The target was an ABM domain-containing protein from Bacilli: MSKFSLFGKFTVQEDERDSMVNLLLEAADSLQNLEECEVYLVNISESEPNAVYVYEVWKSEEAHQASLTLETTQTLIRRAKPIITGMERVKTLQTRGGKGLGQHSD

The starting antibody Fv, numbered sequentially along each of its heavy (HC) and light (LC) chains, was: VH: QVQLVQSGAEVKKPGSSVKVSCKASGYNFELGDASWVRQAPGQGLEYLGIIYPELDLENYNEKFKGRVTITADKSTSTAYMELSSLRSEDTAVYYCARIEPDSDSDDSHIAVWGQGTMVTVSS VL: DVVMTQSPLSLPVTLGQPASISCRSSQSLVKSGSNTNLYWFQQRPGQSPRRLIYKASNRDSGVPDRFSGSGSGTDFTLKISRVEAEDVGVYYCMQKHQGVYTFGQGTKLEIK

Here is the predicted structure of the unmutated complex.
Amino acid sequence: MSKFSLFGKFTVQEDERDSMVNLLLEAADSLQNLEECEVYLVNISESEPNAVYVYEVWKSEEAHQASLTLETTQTLIRRAKPIITGMERVKTLQTRGGKGLGQHSD
Amino acid sequence: QVQLVQSGAEVKKPGSSVKVSCKASGYNFELGDASWVRQAPGQGLEYLGIIYPELDLENYNEKFKGRVTITADKSTSTAYMELSSLRSEDTAVYYCARIEPDSDSDDSHIAVWGQGTMVTVSS
Amino acid sequence: DVVMTQSPLSLPVTLGQPASISCRSSQSLVKSGSNTNLYWFQQRPGQSPRRLIYKASNRDSGVPDRFSGSGSGTDFTLKISRVEAEDVGVYYCMQKHQGVYTFGQGTKLEIK
Repeated sequence: MSKFSLFGKFTVQEDERDSMVNLLLEAADSLQNLEECEVYLVNISESEPNAVYVYEVWKSEEAHQASLTLETTQTLIRRAKPIITGMERVKTLQTRGGKGLGQHSD
Repeated sequence: QVQLVQSGAEVKKPGSSVKVSCKASGYNFELGDASWVRQAPGQGLEYLGIIYPELDLENYNEKFKGRVTITADKSTSTAYMELSSLRSEDTAVYYCARIEPDSDSDDSHIAVWGQGTMVTVSS
Repeated sequence: DVVMTQSPLSLPVTLGQPASISCRSSQSLVKSGSNTNLYWFQQRPGQSPRRLIYKASNRDSGVPDRFSGSGSGTDFTLKISRVEAEDVGVYYCMQKHQGVYTFGQGTKLEIK
């Protein structure tokens, strides 16, 4: 069964990239016990000093949509709004499998 | 077919407000963006602001902050722009647009503009 | 604040001849060496604007190959290799900087 993956990009105000990374890592921490979110990676590139990329894998698109209503997600959005200058869905993907997905090893 | 269809022309008095709608079709409105740009008669293009509906994120041109409110209704795939405290200088055609689909997006790379909404502010 | 300055503001051209429109930004649009947020739009008389070029040099689908964009840093150019009657209109450059779109003043292209 395919999983719902997305690769997103946030652009932020100058000198706010580390702040955005920290906010997104707080979001990742809040998701540690949410089985529906299998991967949540926060990424930067030296070639883009005002961008932060997030790679996510969810058990379903519905699970991802539901996560947007969580209080922790809404708190992240409110705290991030003042520094965000743009956002983009780089890719939305059907994940067919791979290493590092939500295994029964817990 | 990617399309933005706007509400009809409006005639307003100074001091009132106007709300223009922009209905999207042919792409995933919720995961996209909608921006608003105006053009006074015989003049160039002027940016008002943008909304990203998925996270309800708005950014405004500082010139209009406090007078402009941009919202989205995800269930109807419709963006709205409301401009308050209207003056004669606000007479313009107001466009909604999807200006900046990136080449790396899963979304269509089709930039699209609405047909425009003439707003006339006169006594 | 970024200012986008176009030159010329009025551009009369003979059919079949090349045309070139310059756009200069008050601040560099190349922040990391690879991502340029510079766009070109065409507005034909009585019509909504239409995007021609994104990211300085990429032509939109359906835009004729006689249109090309180039440039980096602060200096950008839109070229039309052979002007046709349908090219009449106003051309705008636009840059996105820190989430804000800023348009140039426009260049009116006319057939002389």

All structures and binding changes here were predicted computationally, and none was measured at the bench.

The first step paired HC L31V with LC V30S, and the result was predicted to bind better. HC Val31 lay against the target's Arg89, as the longer leucine had, while LC position 30 made no lasting contact before or after. The contacts did not explain the gain. Both swaps were carried forward into the current lead.

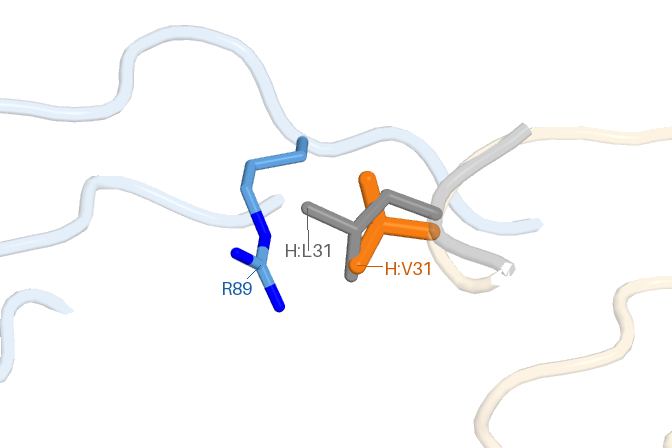
HC L31V beside target Arg89, with the old side chain in gray, the new one in orange and the target in blue. Only one of the repeated predictions is pictured each time, with dashes for its possible hydrogen bonds; some don't hold up in repeat predictions, and the text doesn't count them.

Next came HC Y52E and L57F with LC G33R and S34M, which ranked far lower. In the current lead, HC Tyr52 covered target Gly86 and Met87, and HC Leu57 rested on Lys81 and Ile84. The variant could not be placed reliably on the target. Glycine leaves room for a flat ring to approach a strand, so trading that ring for a carboxylate was a plausible cause.

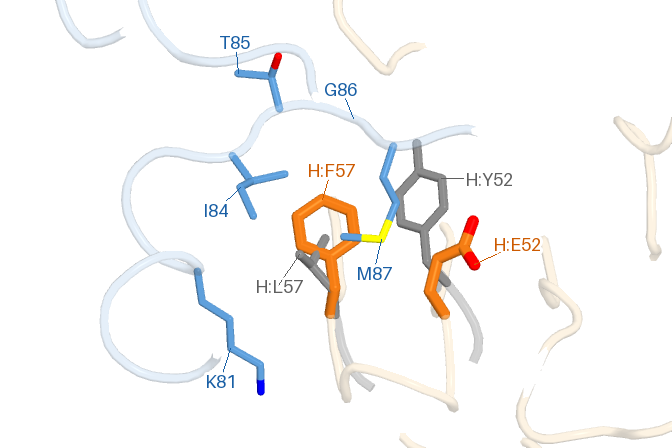
HC L57F and Y52E with target Lys81 and Ile84 through Met87.

HC L55Q and N59Q, together with LC S32R and Q98Y, were predicted to bind much more weakly. HC Leu55 had nestled among target Phe10, Ile77 and Met87, and glutamine reached only the latter two. HC Gln59 kept the hydrogen bond to the target's Ile84 backbone, and LC Tyr98 added one to Glu14. Placing a polar amide in a hydrophobic patch may have outweighed that addition.

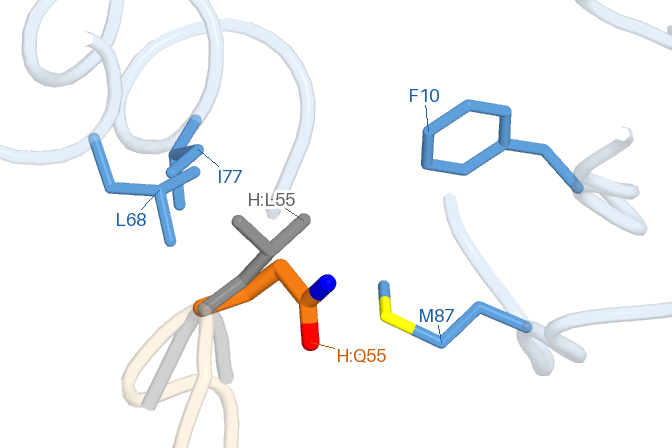
HC L55Q among target Phe10, Leu68, Ile77 and Met87.

The fourth step combined HC Y52M, L55V and N59Y with LC Q98M, and it too ranked far lower. No dependable binding mode emerged. LC Gln98 had only grazed target Gln13, Glu14 and Thr85, so the likelier trouble lay in the heavy chain's CDR-H2 loop, where a ring was removed, a leucine shortened and a hydrogen-bonding asparagine replaced all at once.

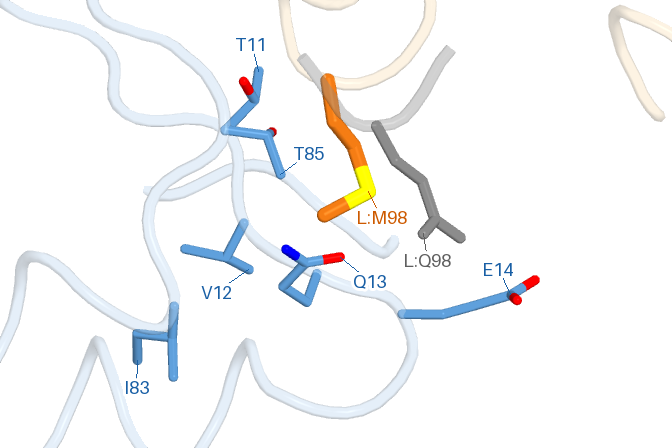
LC Q98M, overlaid on the earlier pose, near target Thr11 through Glu14, Ile83 and Thr85.

With HC N59D and S105D, predicted binding was essentially unchanged. HC position 59 gave up its hydrogen bond to the target's Ile84 backbone, while HC Asp105 formed a salt bridge with target Lys91 where serine had had no steady partner. The two effects may have cancelled, or both may have been small. Neither swap was kept.

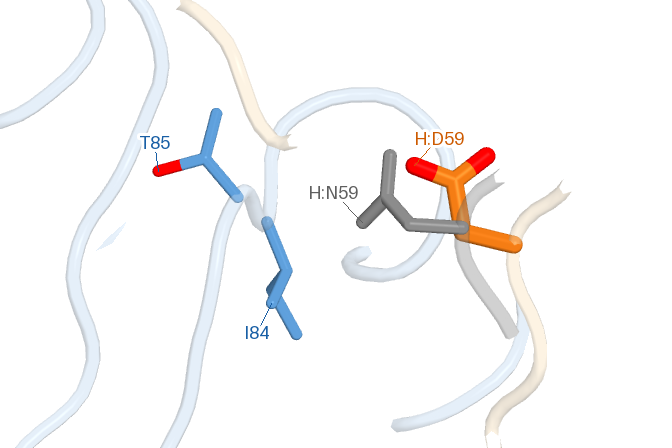
HC N59D next to target Ile84 and Thr85.

A variant carrying HC L57G, N59S and S105L plus LC K96N was predicted to bind far worse. Its position on the target was uncertain, leaving only the old contacts to reason from. Glycine removed the HC Leu57 side chain that had leaned on target Lys81 and Ile84, and it could also have loosened the loop just as the neighbouring HC Asn59 was shortened.

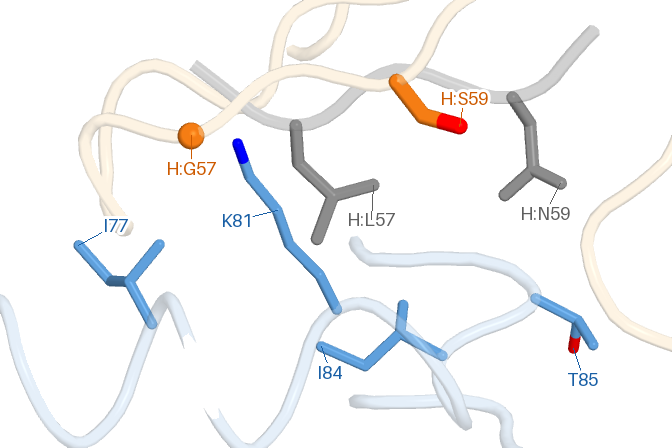
HC L57G and N59S with target Ile77, Lys81, Ile84 and Thr85.

Step seven, HC E30Y, E54W and L57E with LC K96Y, ranked far below the current lead. HC Glu54 had touched target Leu68 and formed a salt bridge with Arg89, a pairing tryptophan cannot make. Glutamate at HC 57 also put a charge where leucine had met target Ile84. Either could have hurt, but the model gave no trustworthy pose in which to check.

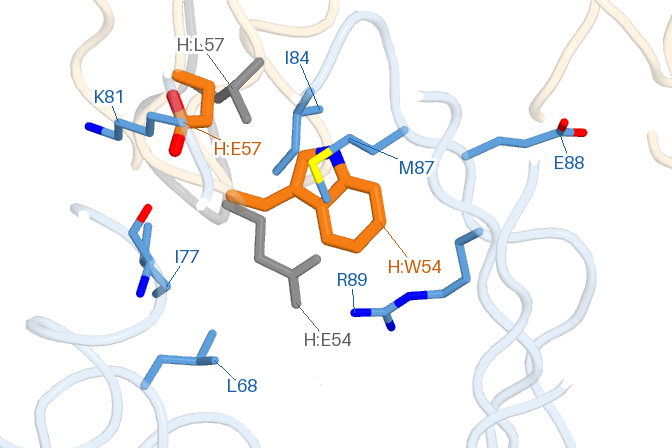
HC E54W and L57E, overlaid on the earlier pose, with target residues including Leu68, Lys81, Ile84 and Arg89.

Much weaker binding was also predicted for HC Y52A and L57E with LC K31M and G33T. These swaps took the HC ring away from target Gly86 and Met87, again charged a nonpolar contact, and removed the salt bridge from LC Lys31 to target Glu14. Although HC Glu57 might in principle have paired with target Lys81, the complex found no convincing arrangement.

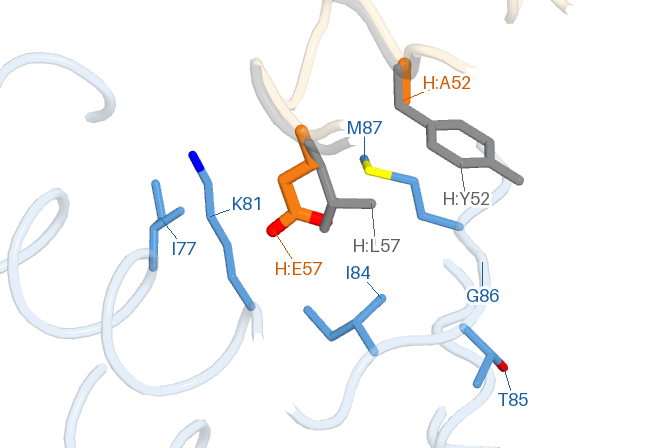
HC L57E and Y52A, overlaid on the earlier pose, by target Ile77, Lys81 and Ile84 through Met87.

The ninth step brought HC L55I and D102S with LC K31D and G33D, and this design was predicted to bind more tightly. HC Ile55 lost target Phe10 but stayed against Ile77 and Met87 and made a backbone hydrogen bond to Lys81. HC Asp102 had sat close to target Glu88, so a neutral serine that merely brushed it probably relieved some repulsion. Nearby, HC Asp104 gained a backbone hydrogen bond to target Lys91. LC Asp31 gave up the salt bridge to target Glu14, and LC Asp33 had no steady contact. No single swap could be credited, and all four entered the current lead.

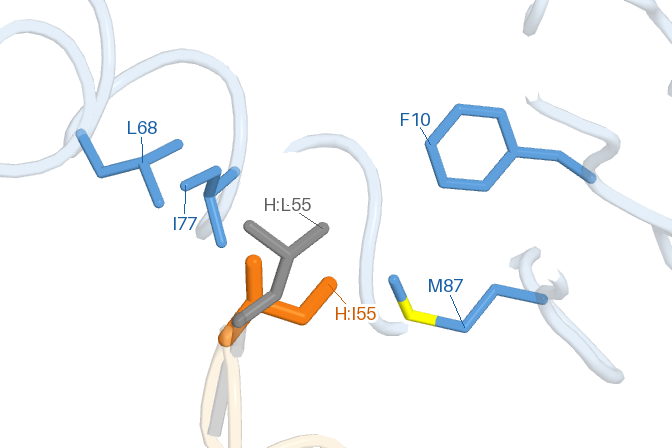
HC L55I among target Phe10, Leu68, Ile77 and Met87.

On that background, HC E54D with LC D31F, S32F and D33L ranked far lower. HC Asp54, one methylene shorter than glutamate, still touched target Leu68 but no longer bridged to Arg89. LC position 32 left target Pro49 for Phe7 and Tyr53, and LC Leu33 also met Phe7. The antibody shifted: HC Asp56 gained a salt bridge to target Lys81, but HC Val31 lost Arg89, HC Tyr52 lost Gly86, and HC Ile55 lost its hydrogen bond. The new contacts apparently did not repay those losses.

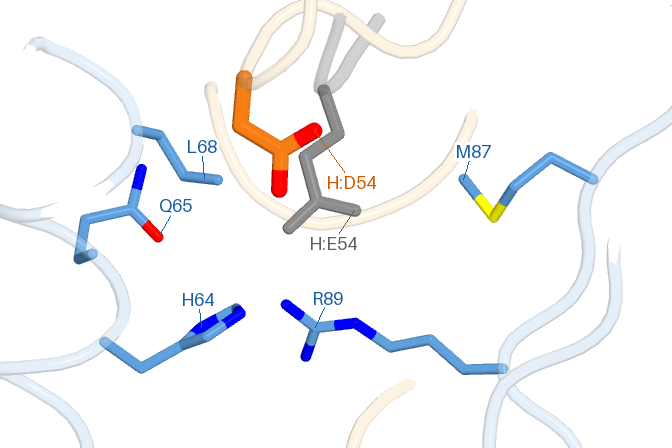
HC E54D with target His64, Gln65, Leu68, Met87 and Arg89.

LC S34G and N35D left the ranking about where it was. Neither original residue had held a steady contact, and afterwards LC Gly34 only skimmed target Lys9 and Glu48 while LC Asp35 stayed unengaged. This stretch of loop seemed to contribute little, and the current lead stood.

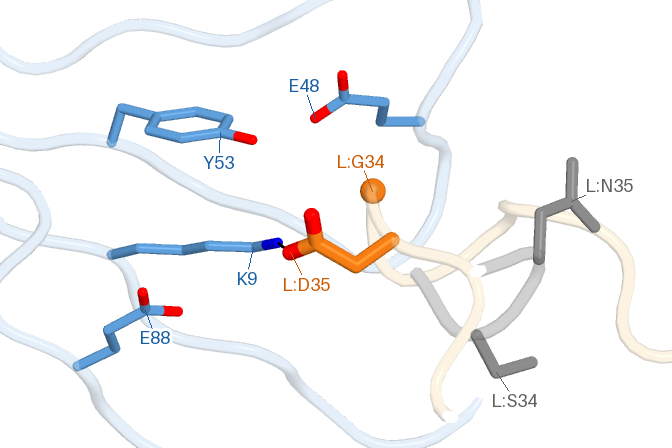
LC S34G and N35D near target Lys9, Glu48, Tyr53 and Glu88, with the old binder overlaid on the new pose.

Step twelve made HC V31K, Y52I, D56S and L57H, and the variant was predicted to bind far worse. All four original residues had touched the target, and their replacements yielded no reliable pose. A lysine beside target Arg89 could have been repelled, while the packing of HC Tyr52 and Leu57 around target Met87 was presumably disturbed.

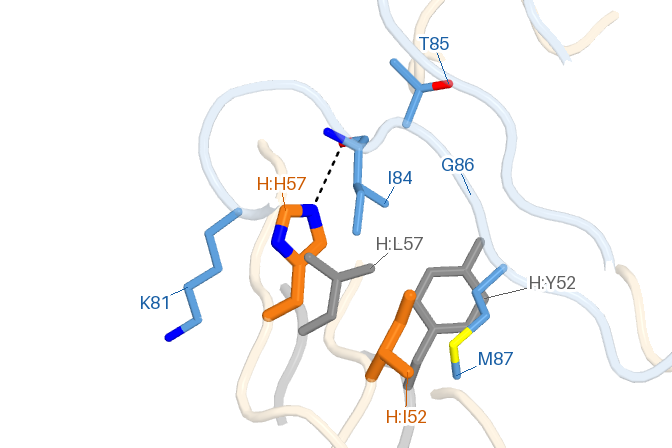
HC L57H and Y52I with target Lys81 and Ile84 through Met87.

The pair HC S102N and LC N35D ranked roughly level with the current lead and was not retained. HC Asn102 lightly touched target Glu88, as serine had, and also brushed Arg89. LC Asp35 this time approached the like-charged target Glu48, and HC Asp104 lost its hydrogen bond to Lys91, which suggested that this bond was not essential.

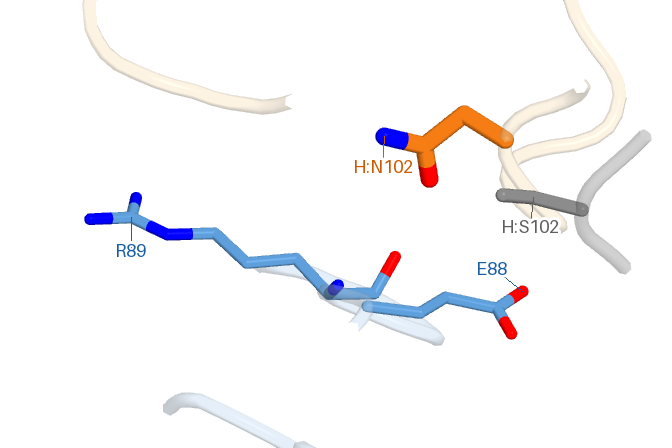
HC S102N beside target Glu88 and Arg89.

Weaker binding was predicted for HC L57T with LC G99D. HC Thr57 kept target Lys81 and Ile84 but fell short of Met87. LC Asp99 hydrogen-bonded to target Thr11 and Thr85, where glycine had only grazed Thr85. The pose moved, with target Lys81 gaining a salt bridge to HC Asp56 and losing the backbone hydrogen bond from HC Ile55. Reduced nonpolar packing, the shift, or both may have cost more than the polar contacts returned.

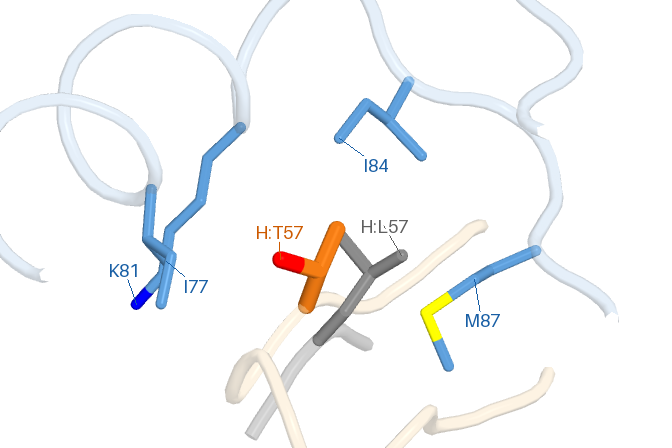
HC L57T with target Ile77, Lys81, Ile84 and Met87.

HC V31Y and Y52S, combined with LC D33Y and Q98R, ranked far lower. HC Tyr31 kept target Arg89 and reached Phe4, Glu61 and His64, hydrogen-bonding to the histidine. HC Asn28 and Glu30 picked up bonds to target Glu61 and Gln65, and LC Tyr33 settled on Pro49. However, HC Ser52 lost target Gly86 and scarcely reached Met87, while the hydrogen bonds from LC position 98 to Glu14 and HC Asp104 to Lys91 disappeared. Added contacts at the edge seemingly could not replace the central ring.

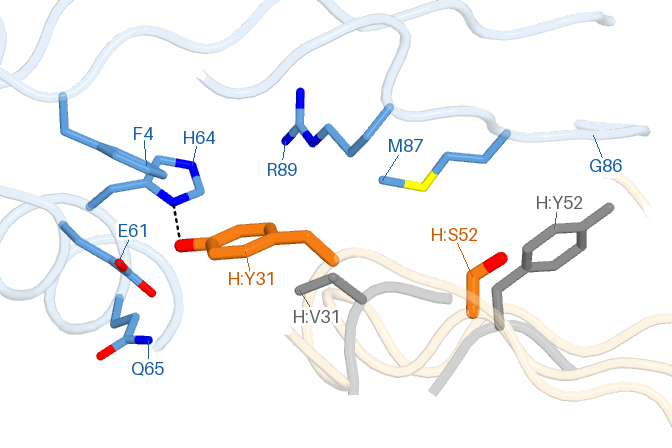
HC V31Y and Y52S with target Phe4, Glu61, His64, Gln65, Gly86, Met87 and Arg89.

The best design overall came from step nine, carried HC L31V, L55I and D102S with LC V30S, K31D and G33D, and was predicted, with a confidently modelled interface, to bind better than the start: VH: QVQLVQSGAEVKKPGSSVKVSCKASGYNFEVGDASWVRQAPGQGLEYLGIIYPEIDLENYNEKFKGRVTITADKSTSTAYMELSSLRSEDTAVYYCARIEPSSDSDDSHIAVWGQGTMVTVSS VL: DVVMTQSPLSLPVTLGQPASISCRSSQSLSDSDSNTNLYWFQQRPGQSPRRLIYKASNRDSGVPDRFSGSGSGTDFTLKISRVEAEDVGVYYCMQKHQGVYTFGQGTKLEIK

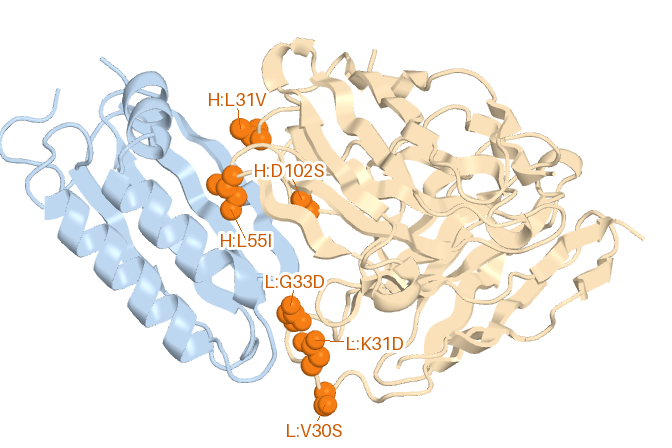
The final complex, with the target in pale blue, the binder in pale orange and side chains differing from the start as orange spheres.

The predictions favored a binder anchored by CDR-H2 on the target's Thr85 to Arg89 strand and the neighbouring Ile77, Lys81 and Ile84. That meant a tyrosine ring at HC 52 over Gly86 and Met87, isoleucine or leucine at HC 55, leucine at HC 57, and a glutamate at HC 54 long enough to reach Arg89. Backbone hydrogen bonds from HC Ile55 and Asp56 to target Lys81 supported this core, along with HC Val31 on Arg89. A neutral residue at HC 102 appeared to suit target Glu88, and the light chain added modest contacts, LC Ser32 to Pro49 and LC Gln98 to Glu14.

The predictions disfavored every variant that replaced HC Tyr52, Glu54 or Leu57, although those swaps always came with others. They argued against small or polar side chains in the hydrophobic patch around target Met87, and against trading that packing or the Arg89 salt bridge for extra contacts at the rim.